User: A histidine following two closely spaced cysteines stands out at this site on the Rieske iron-sulfur subunit of a Micrococcales cytochrome bc1 complex. The binder is an antibody Fv.

Target: MATQPSRRTLLQVAGTVGAAAATTGALAGCGGSSAAPAQTTSAAGSALKAADIPVGGGKVVGQVVVTQPTAGTFKAFSAVCTHEGCLVSKIESAKITCTCHGSVFDAATGAVVSGPAKGPLAAKTVTVSGDSLTLS

Starting design: VH: EVHLVESGGALVKPGGSLKLSCAASGFTFSDYLMSWVRQTPDKRLEWVATILQDGSDKYYPDSVKGQFTISRDNAKNTLYLQMSSLKSEDTAMYYCSIQLSFRKAYWGQGTSVTVSS VL: DVLMTQTPLSLPVSLGDQASISCKSSQSLLNGNGNNFLEWYLQKPGQSPKLLVYKASKRFSGVPDRFSGSGSGTDFTLKISRVEAEDLGTYYCFQRLSPPPAFGGGTKLEIK

Computed backbone of the complex, before any changes:
Amino acid sequence: MATQPSRRTLLQVAGTVGAAAATTGALAGCGGSSAAPAQTTSAAGSALKAADIPVGGGKVVGQVVVTQPTAGTFKAFSAVCTHEGCLVSKIESAKITCTCHGSVFDAATGAVVSGPAKGPLAAKTVTVSGDSLTLS
Amino acid sequence: EVHLVESGGALVKPGGSLKLSCAASGFTFSDYLMSWVRQTPDKRLEWVATILQDGSDKYYPDSVKGQFTISRDNAKNTLYLQMSSLKSEDTAMYYCSIQLSFRKAYWGQGTSVTVSS
Amino acid sequence: DVLMTQTPLSLPVSLGDQASISCKSSQSLLNGNGNNFLEWYLQKPGQSPKLLVYKASKRFSGVPDRFSGSGSGTDFTLKISRVEAEDLGTYYCFQRLSPPPAFGGGTKLEIK
């Protein structure tokens, strides 16, 4: 029974402007670059501010994880762990951790750091607009 | 082939301390997170600690935070639970557990802790 | 935290009866890939819990087909089509989609 603690795993503010890493990818293929009808994350993106993402950390919004691996640089990935589909829950110091089975991913690239997951987190797009972040 | 054997359970008085061990074999121990789960006499199951593969991150519910410390020795393939300030509510069967995947979930047979005056 | 509520807490049956156990979660256990992250365990007397069903409906290896899991989102059911003596014990639902992981309170399946 490998499991996560009860602590709230989020939220510190360290706002800086950054470039969006633009990639799309769904596990089922087609990653929407446009505001597709399945754009349920657009409401989450409109509420998301750059200051909500700690430098060296990140935040899970719905089924997307947004990271700021270095100040002013924002990345987004699917929060769906490639091992067995749990949501990632801890983002710290350049690492994204899925605490279901302990898979660890690189917060800048989404690449696997340690298993049991074998494939990277699918890339998503984050766009910086002023002090706000938009997920697409 | 996965084998988990808990030990160290005992009868202790309130306020006492106890260290549990879980010897593991049949998998690459350092690749996986490990947990302790307890079962109280009324048969309720409660997660009580998790430790990541490298031992750096540890997680506890509020009910045991500050009282229990999970640790691991990856060179010895052994998981530990240090319990202090024990209370009657800590009486339980303590299991170590691992899930390599959803289809490969394993529990030891447990070690019994009784806290009684 | 996700609260898991099992009903009933005690389920007396005669051998050969159908049995049905409910589990409700305070949050959806459905991920973006359409999988429900709900497990069912059986603990027989004197044993540690053993996995019966994972992802709400998939039987673990060696589990008889008289066991079936169903449900989605927040409402889940474990059914036993014809209870046998080896099925007696305590059943737990368990979620691991959203930390911290959580068990239901258990359902004791016992002879009337």
């Amino acid at each position: 029974m490998a499991t996560q603690p009860s602590r709230r795993t989020l939220l510190q503010v360290a706002g800086t402007v950054g470039a969006a890493a633009a990639t799309t990818g769904a596990l089922a293929g087609c990653g929407g670059s446009s505001a597709a009808p399945a754009q349920t994350t657009s409401a989450a993106g409109s509420a998301l501010k750059a200051a909500d993402i700690p430098v060296g950390g990140g935040k899970v919004v719905g089924q997307v994880v947004v990271t700021q691996p270095t100040a002013g640089t924002f990345k987004a990935f699917s929060a769906v762990c490639t091992h067995e589909g749990c949501l990632v829950s801890k983002i710290e110091s350049a690492k994204i951790t899925c605490t279901c089975h302990g898979s660890v991913f690189d917060a800048a690239t989404g690449a696997v750091v340690s298993g049991p997951a074998k494939g990277p987190l699918a890339a998503k797009t984050v766009t910086v607009s002023g002090d706000s972040l938009t997920l697409s | 082939e996965v084998h988990l054997v808990e030990s160290g359970g005992a009868l202790v008085k309130p306020g006492g301390s106890l260290k549990l061990s879980c010897a593991a074999s049949g998998f690459t121990f350092s690749d996986y997170l490990m947990s302790w789960v307890r079962q109280t006499p009324d048969k309720r199951l409660e997660w009580v600690a998790t430790i990541l593969q490298d031992g750096s991150d540890k997680y506890y519910p509020d009910s045991v935070k500050g009282q229990f410390t999970i640790s691991r020795d990856n060179a010895k393939n052994t998981l530990y639970l240090q319990m202090s300030s024990l209370k009657s509510e800590d009486t339980a069967m303590y299991y170590c557990s691992i899930q390599l995947s959803f289809r490969k979930a394993y529990w030891g047979q447990g070690t019994s802790v009784t806290v009684s005056s | 935290d996700v609260l898991m509520t099992q009903t009933p807490l005690s389920l007396p049956v005669s051998l050969g009866d159908q049995a049905s156990i409910s589990c409700k979660s305070s949050q959806s256990l459905l991920n973006g890939n359409g999988n429900n992250f709900l497990e069912w365990y059986l603990q027989k007397p004197g044993q540690s819990p053993k996995l019966l069903v994972y992802k709400a409906s998939k039987r673990f290896s060696g589990v008889p087909d008289r066991f079936s899991g169903s449900g989605s989102g927040t409402d889940f059911t474990l059914k036993i089509s014809r209870v046998e003596a080896e099925d007696l014990g305590t059943y737990y639902c368990f979620q691991r989609l959203s930390p911290p992981p959580a068990f239901g309170g258990g359902t004791k399946l016992e002879i009337k």

How does the antibody meet that histidine?

Advisor: H101 lies in a loop, contacted by H:L33, H:Q99 and H:F102. The light chain covers neighbouring E84, G85 and C86, while CDR-H2 reaches K90 on a strand. H: and L: mark the heavy and light chains, each numbered sequentially, and target residues have no prefix. Every structure and outcome here is computed, with no experiment to confirm it. Each candidate is compared with the template, the best design so far.

User: Gain, loss or no change from L:F37→W?

Advisor: No change is predicted. Phenylalanine at this CDR-L1 position rests against E84, G85 and C86, and tryptophan covers the same residues. The larger ring finds no new partner, and the template stays.

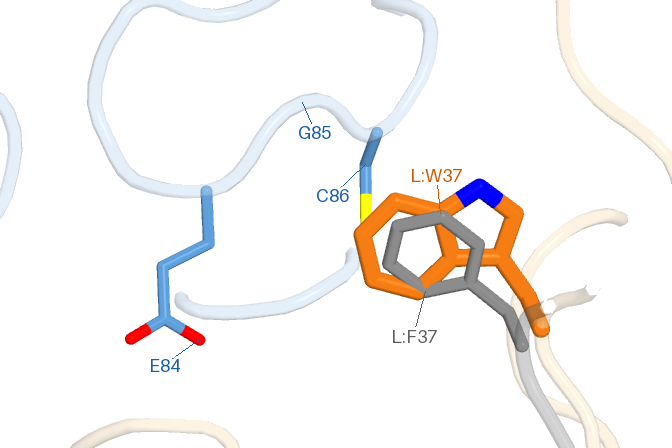
L:F37→W beside E84, G85 and C86, with the old side chain gray, the new one orange and target residues blue. The close-ups each come from a single predicted structure, whose polar contacts are dashed; some don't hold up in repeat predictions, and the text doesn't count them.

User: Is H:Y59→I a gain-of-affinity substitution?

Advisor: No, predicted affinity is about the same. The CDR-H2 tyrosine lies against K90 and hydrogen-bonds to it, whereas isoleucine only grazes T99 in a shifted pose. The tyrosine's hold on K90 seems dispensable, though the template keeps it.

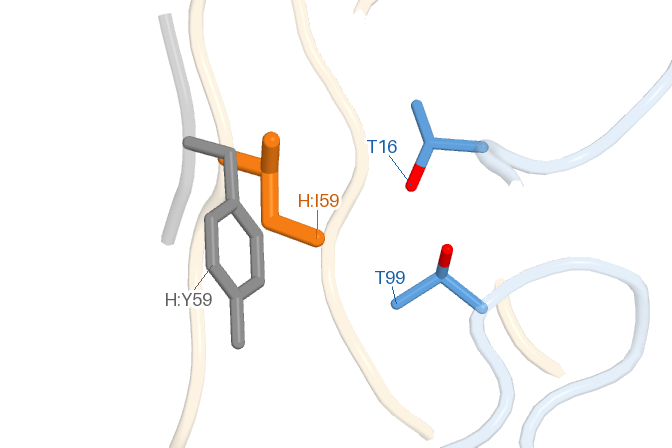
H:Y59→I with T16 and T99, the old binder overlaid on the new pose.

User: Tighter or looser binding after H:Y59→F with H:S97→N?

Advisor: Neither, really, in the model. Phenylalanine lacks the hydroxyl that bonded to K90, but leans on K90 and T99. At H:97 in CDR-H3, neither residue has a steady target contact. The pose shifts, and hydrogen bonds from H:Q53 to the G115 backbone and from H:Q99 to H101 disappear. The two effects cannot be separated, and neither change is kept.

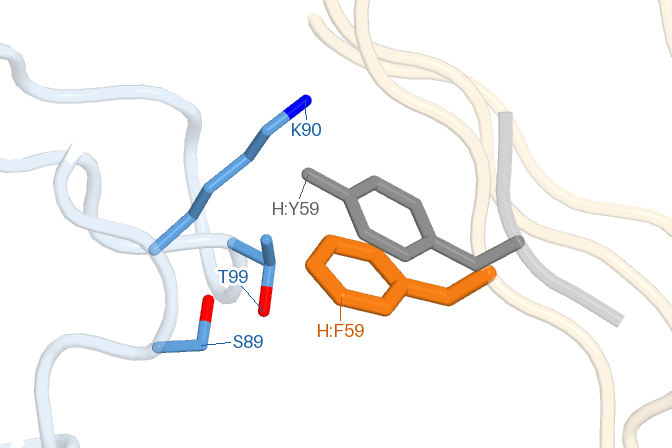
H:Y59→F near S89, K90 and T99, the old binder overlaid on the new pose.

User: Does H:L33→F bring a gain, a loss or no change?

Advisor: A predicted loss. This CDR-H1 leucine nestles against T99, H101 and G102. With phenylalanine, the model cannot place the antibody reliably, so its contacts are unknown. A rigid ring may be too bulky here, and leucine stays.

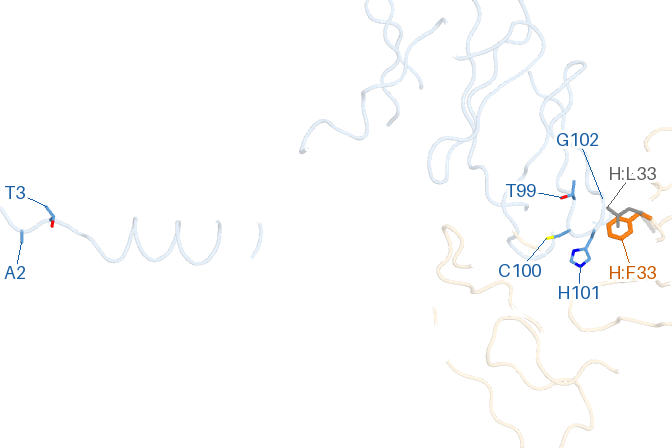
H:L33→F with T99, C100, H101 and G102.

User: Would L:P99→D raise affinity?

Advisor: Yes, predicted affinity improves. The CDR-L3 proline simply rests on S89. In a shifted pose, aspartate keeps that contact and hydrogen-bonds to S89 and T99. A polar group plausibly suits these hydroxyl-bearing residues, though releasing proline's constraint on the loop may also matter. This candidate becomes the template.

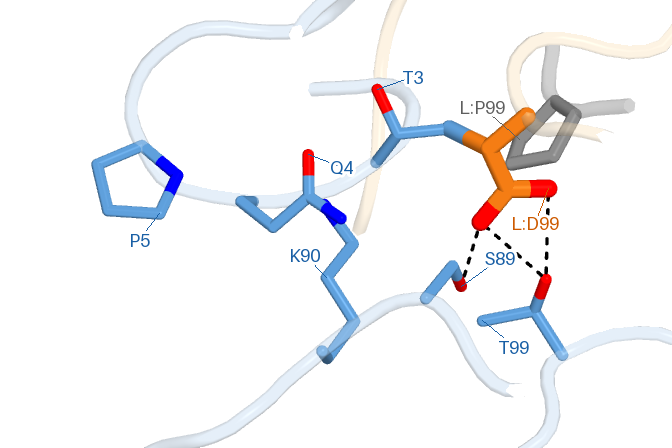
L:P99→D near S89, K90 and T99.

User: Is binding tighter or looser with H:Q53→L and L:D99→G?

Advisor: Looser, the model predicts. In CDR-H2, leucine trades glutamine's hydrogen bond to the G102 backbone for contact with G102 and S114. Glycine gives up aspartate's bonds to S89 and T99 and has no steady partner. The antibody also adopts a different pose. Lost polar contacts may be responsible, but neither change can be blamed alone, and both are dropped.

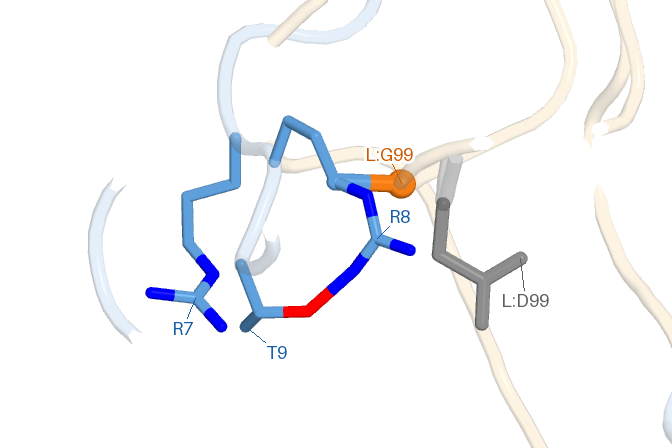
L:D99→G with R7, R8 and T9, the old binder overlaid on the new pose.

User: Gain, loss or no change from L:F37→L?

Advisor: A large predicted gain. In the template, phenylalanine lies against E84 and G85; leucine contacts C86 instead. The hydrogen bond from H:Q99 to H101 is lost, so the contacts alone do not explain the size of the gain. Since tryptophan did not help earlier, a smaller aliphatic side chain may fit this loop better than a ring. Leucine joins the template.

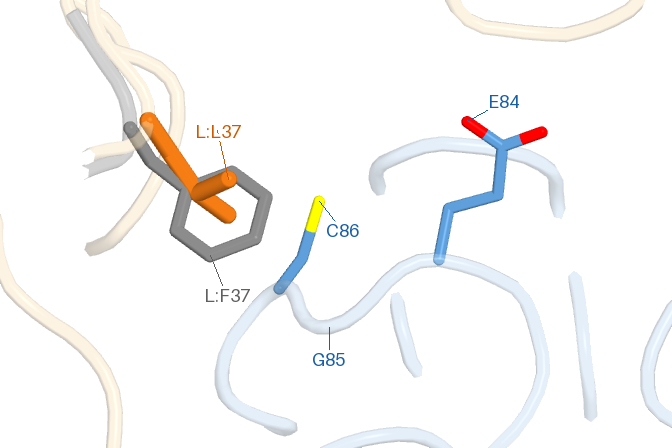
L:F37→L beside E84, G85 and C86.

User: Is H:S101→Y a gain-of-affinity substitution?

Advisor: No, computed affinity is essentially unchanged. This CDR-H3 serine only brushes E84 and H101. Tyrosine makes no lasting target contact, and the antibody takes a different pose. Its ring has no evident job, so serine remains.

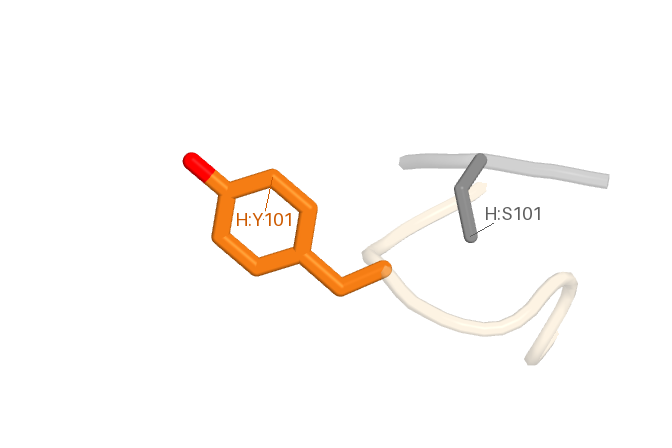
H:S101→Y with the old binder overlaid on the new pose and no target residue near enough to draw.

User: Tighter or looser after H:L33→H?

Advisor: Looser, by prediction. Leucine here spans T99, C100, H101 and G102. Histidine lies against just C100 and H101 but hydrogen-bonds to the T99 and C100 backbone, while H:Q53 gains contact with G102. New hydrogen bonds evidently do not guarantee improvement. Together with phenylalanine, this suggests the spot prefers leucine's shape to a flat ring, polar or not. The template stands.

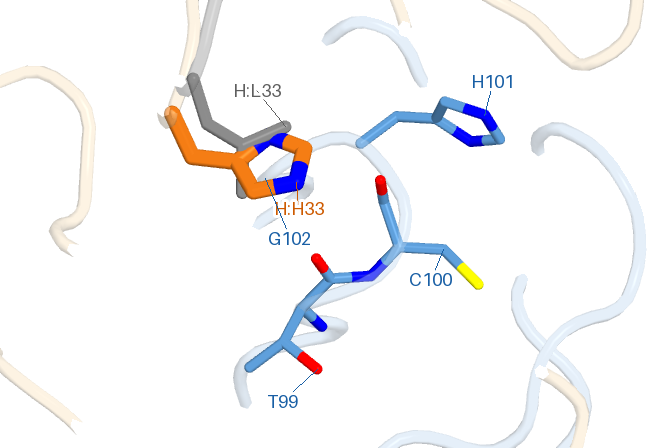
H:L33→H beside T99, C100, H101 and G102.

User: Does L:D99→S give a gain, a loss or no change?

Advisor: No real change is predicted. Aspartate's hydrogen bonds give way to a light touch on S89 and T99, the pose shifts, and L:R96 picks up contact with C86. That new contact may compensate, or the earlier gain may owe more to replacing proline with a small polar residue than to those particular bonds. Aspartate is retained.

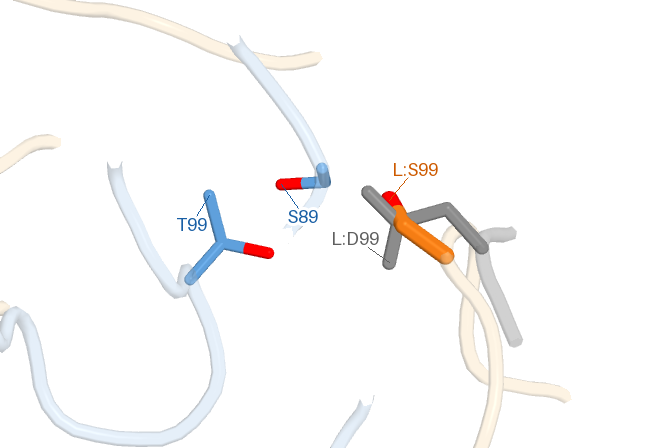
L:D99→S near S89 and T99, the old binder overlaid on the new pose.

User: Does L:L37→I increase affinity?

Advisor: No, modelled affinity holds about level. Isoleucine contacts G85 where leucine met C86, the pose shifts, and H:F102 loses its backbone hydrogen bond to E84. This fits a preference for a medium aliphatic side chain, with no need to touch C86 specifically. The template keeps leucine.

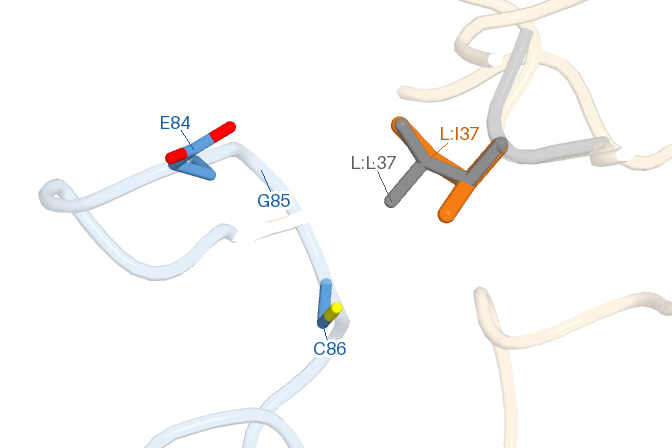
L:L37→I beside E84, G85 and C86, the old binder overlaid on the new pose.

User: Does H:Q99→H make binding tighter or looser?

Advisor: Neither, according to the prediction. This CDR-H3 glutamine now only skims H101, and histidine makes similarly faint contact with C100 and H101. Neither engages the loop firmly, and glutamine stays.

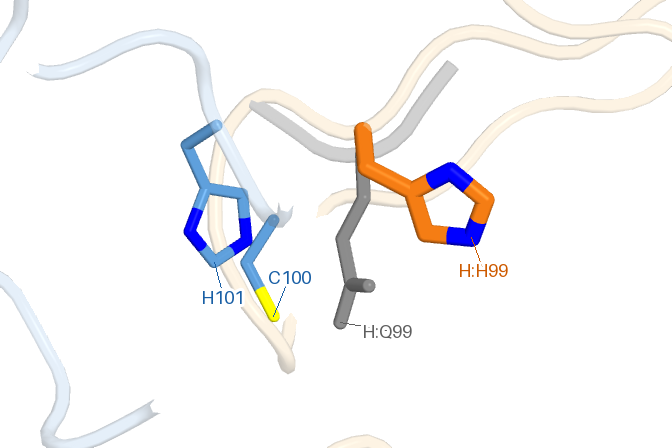
H:Q99→H near C100 and H101, the old binder overlaid on the new pose.

User: Gain, loss or no change from H:Q99→D with L:G32→T?

Advisor: A predicted gain. Where glutamine hardly reached H101, aspartate sits against it and forms a hydrogen bond, a natural pairing of carboxylate and imidazole. In CDR-L1, threonine preserves glycine's backbone hydrogen bond to Q63 and adds side-chain contact.

Elsewhere, H:R103 and L:K55 form salt bridges with E84, and H:Q53 moves its hydrogen bond from the backbone of G102 to that of H101. H:L33 loses contact with C100, and H:F102 loses its backbone bond to E84. Neither change is tested alone, so the credit belongs to the pair, and both enter the template.

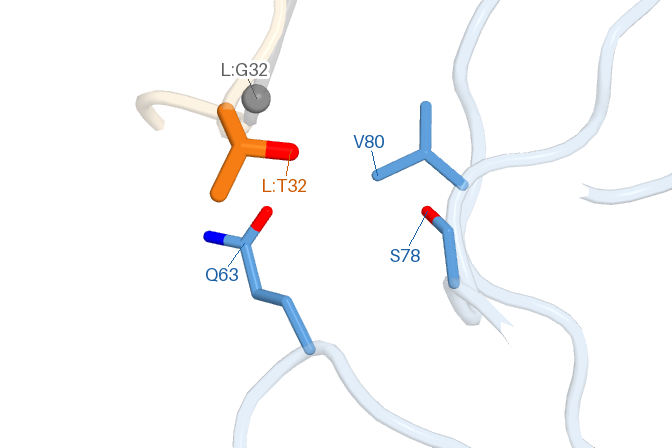
L:G32→T with Q63, S78 and V80, the old binder overlaid on the new pose.

User: Is L:L97→F a gain-of-affinity substitution?

Advisor: No, predicted affinity hardly moves. The CDR-L3 leucine rests against L87, and their backbones share a hydrogen bond. Phenylalanine keeps both interactions and also reaches Q63 and C86 in a shifted pose. The wider contact brings no clear benefit, so leucine remains.

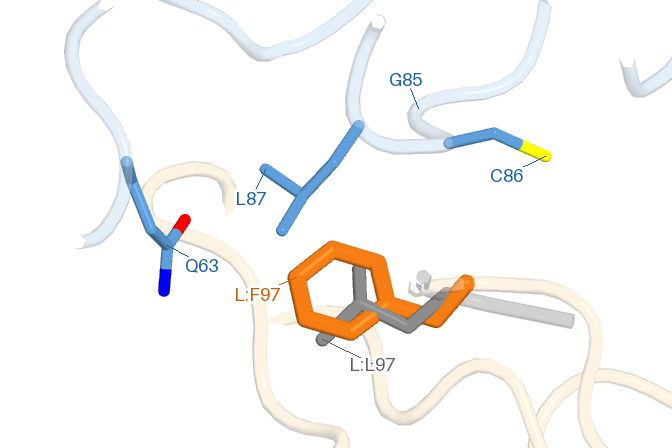
L:L97→F among Q63, G85, C86 and L87.

User: Which design comes out best overall?

Advisor: The one carrying L:P99→D, L:F37→L, H:Q99→D and L:G32→T. It is predicted to bind far better than the starting design, and its interface is modelled with confidence.

Final design: VH: EVHLVESGGALVKPGGSLKLSCAASGFTFSDYLMSWVRQTPDKRLEWVATILQDGSDKYYPDSVKGQFTISRDNAKNTLYLQMSSLKSEDTAMYYCSIDLSFRKAYWGQGTSVTVSS VL: DVLMTQTPLSLPVSLGDQASISCKSSQSLLNTNGNNLLEWYLQKPGQSPKLLVYKASKRFSGVPDRFSGSGSGTDFTLKISRVEAEDLGTYYCFQRLSDPPAFGGGTKLEIK

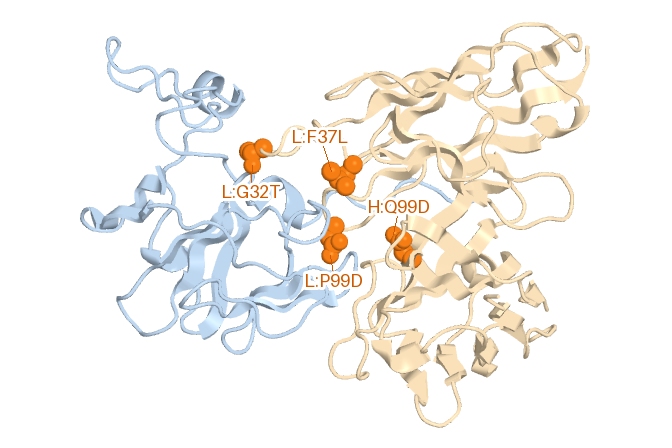
The whole final complex, with the target pale blue, the binder pale orange and side chains that differ from the start as orange spheres.

User: What does this target want from a binder?

Advisor: The predictions favor aliphatic side chains against its two central loops: leucine at H:33 beside T99 and H101, and leucine or isoleucine at L:37 beside G85 and C86. Facing S89 and T99, they favor a small polar residue at L:99, aspartate or serine, over proline. Aspartate at H:99 for H101 and threonine at L:32 for Q63 are favored as a pair.

The modelled interface also rests on positively charged H:R103 and L:K55 at E84, and on hydrogen bonds to the target's backbone: H:Q53 to H101, L:N31 to G85, L:R96 to C100 and L:L97 to L87.

The predictions argue against rings at H:33 and L:37, and against combining leucine at H:53 with glycine at L:99. Larger aromatic side chains at H:101 or L:97 bring no predicted advantage.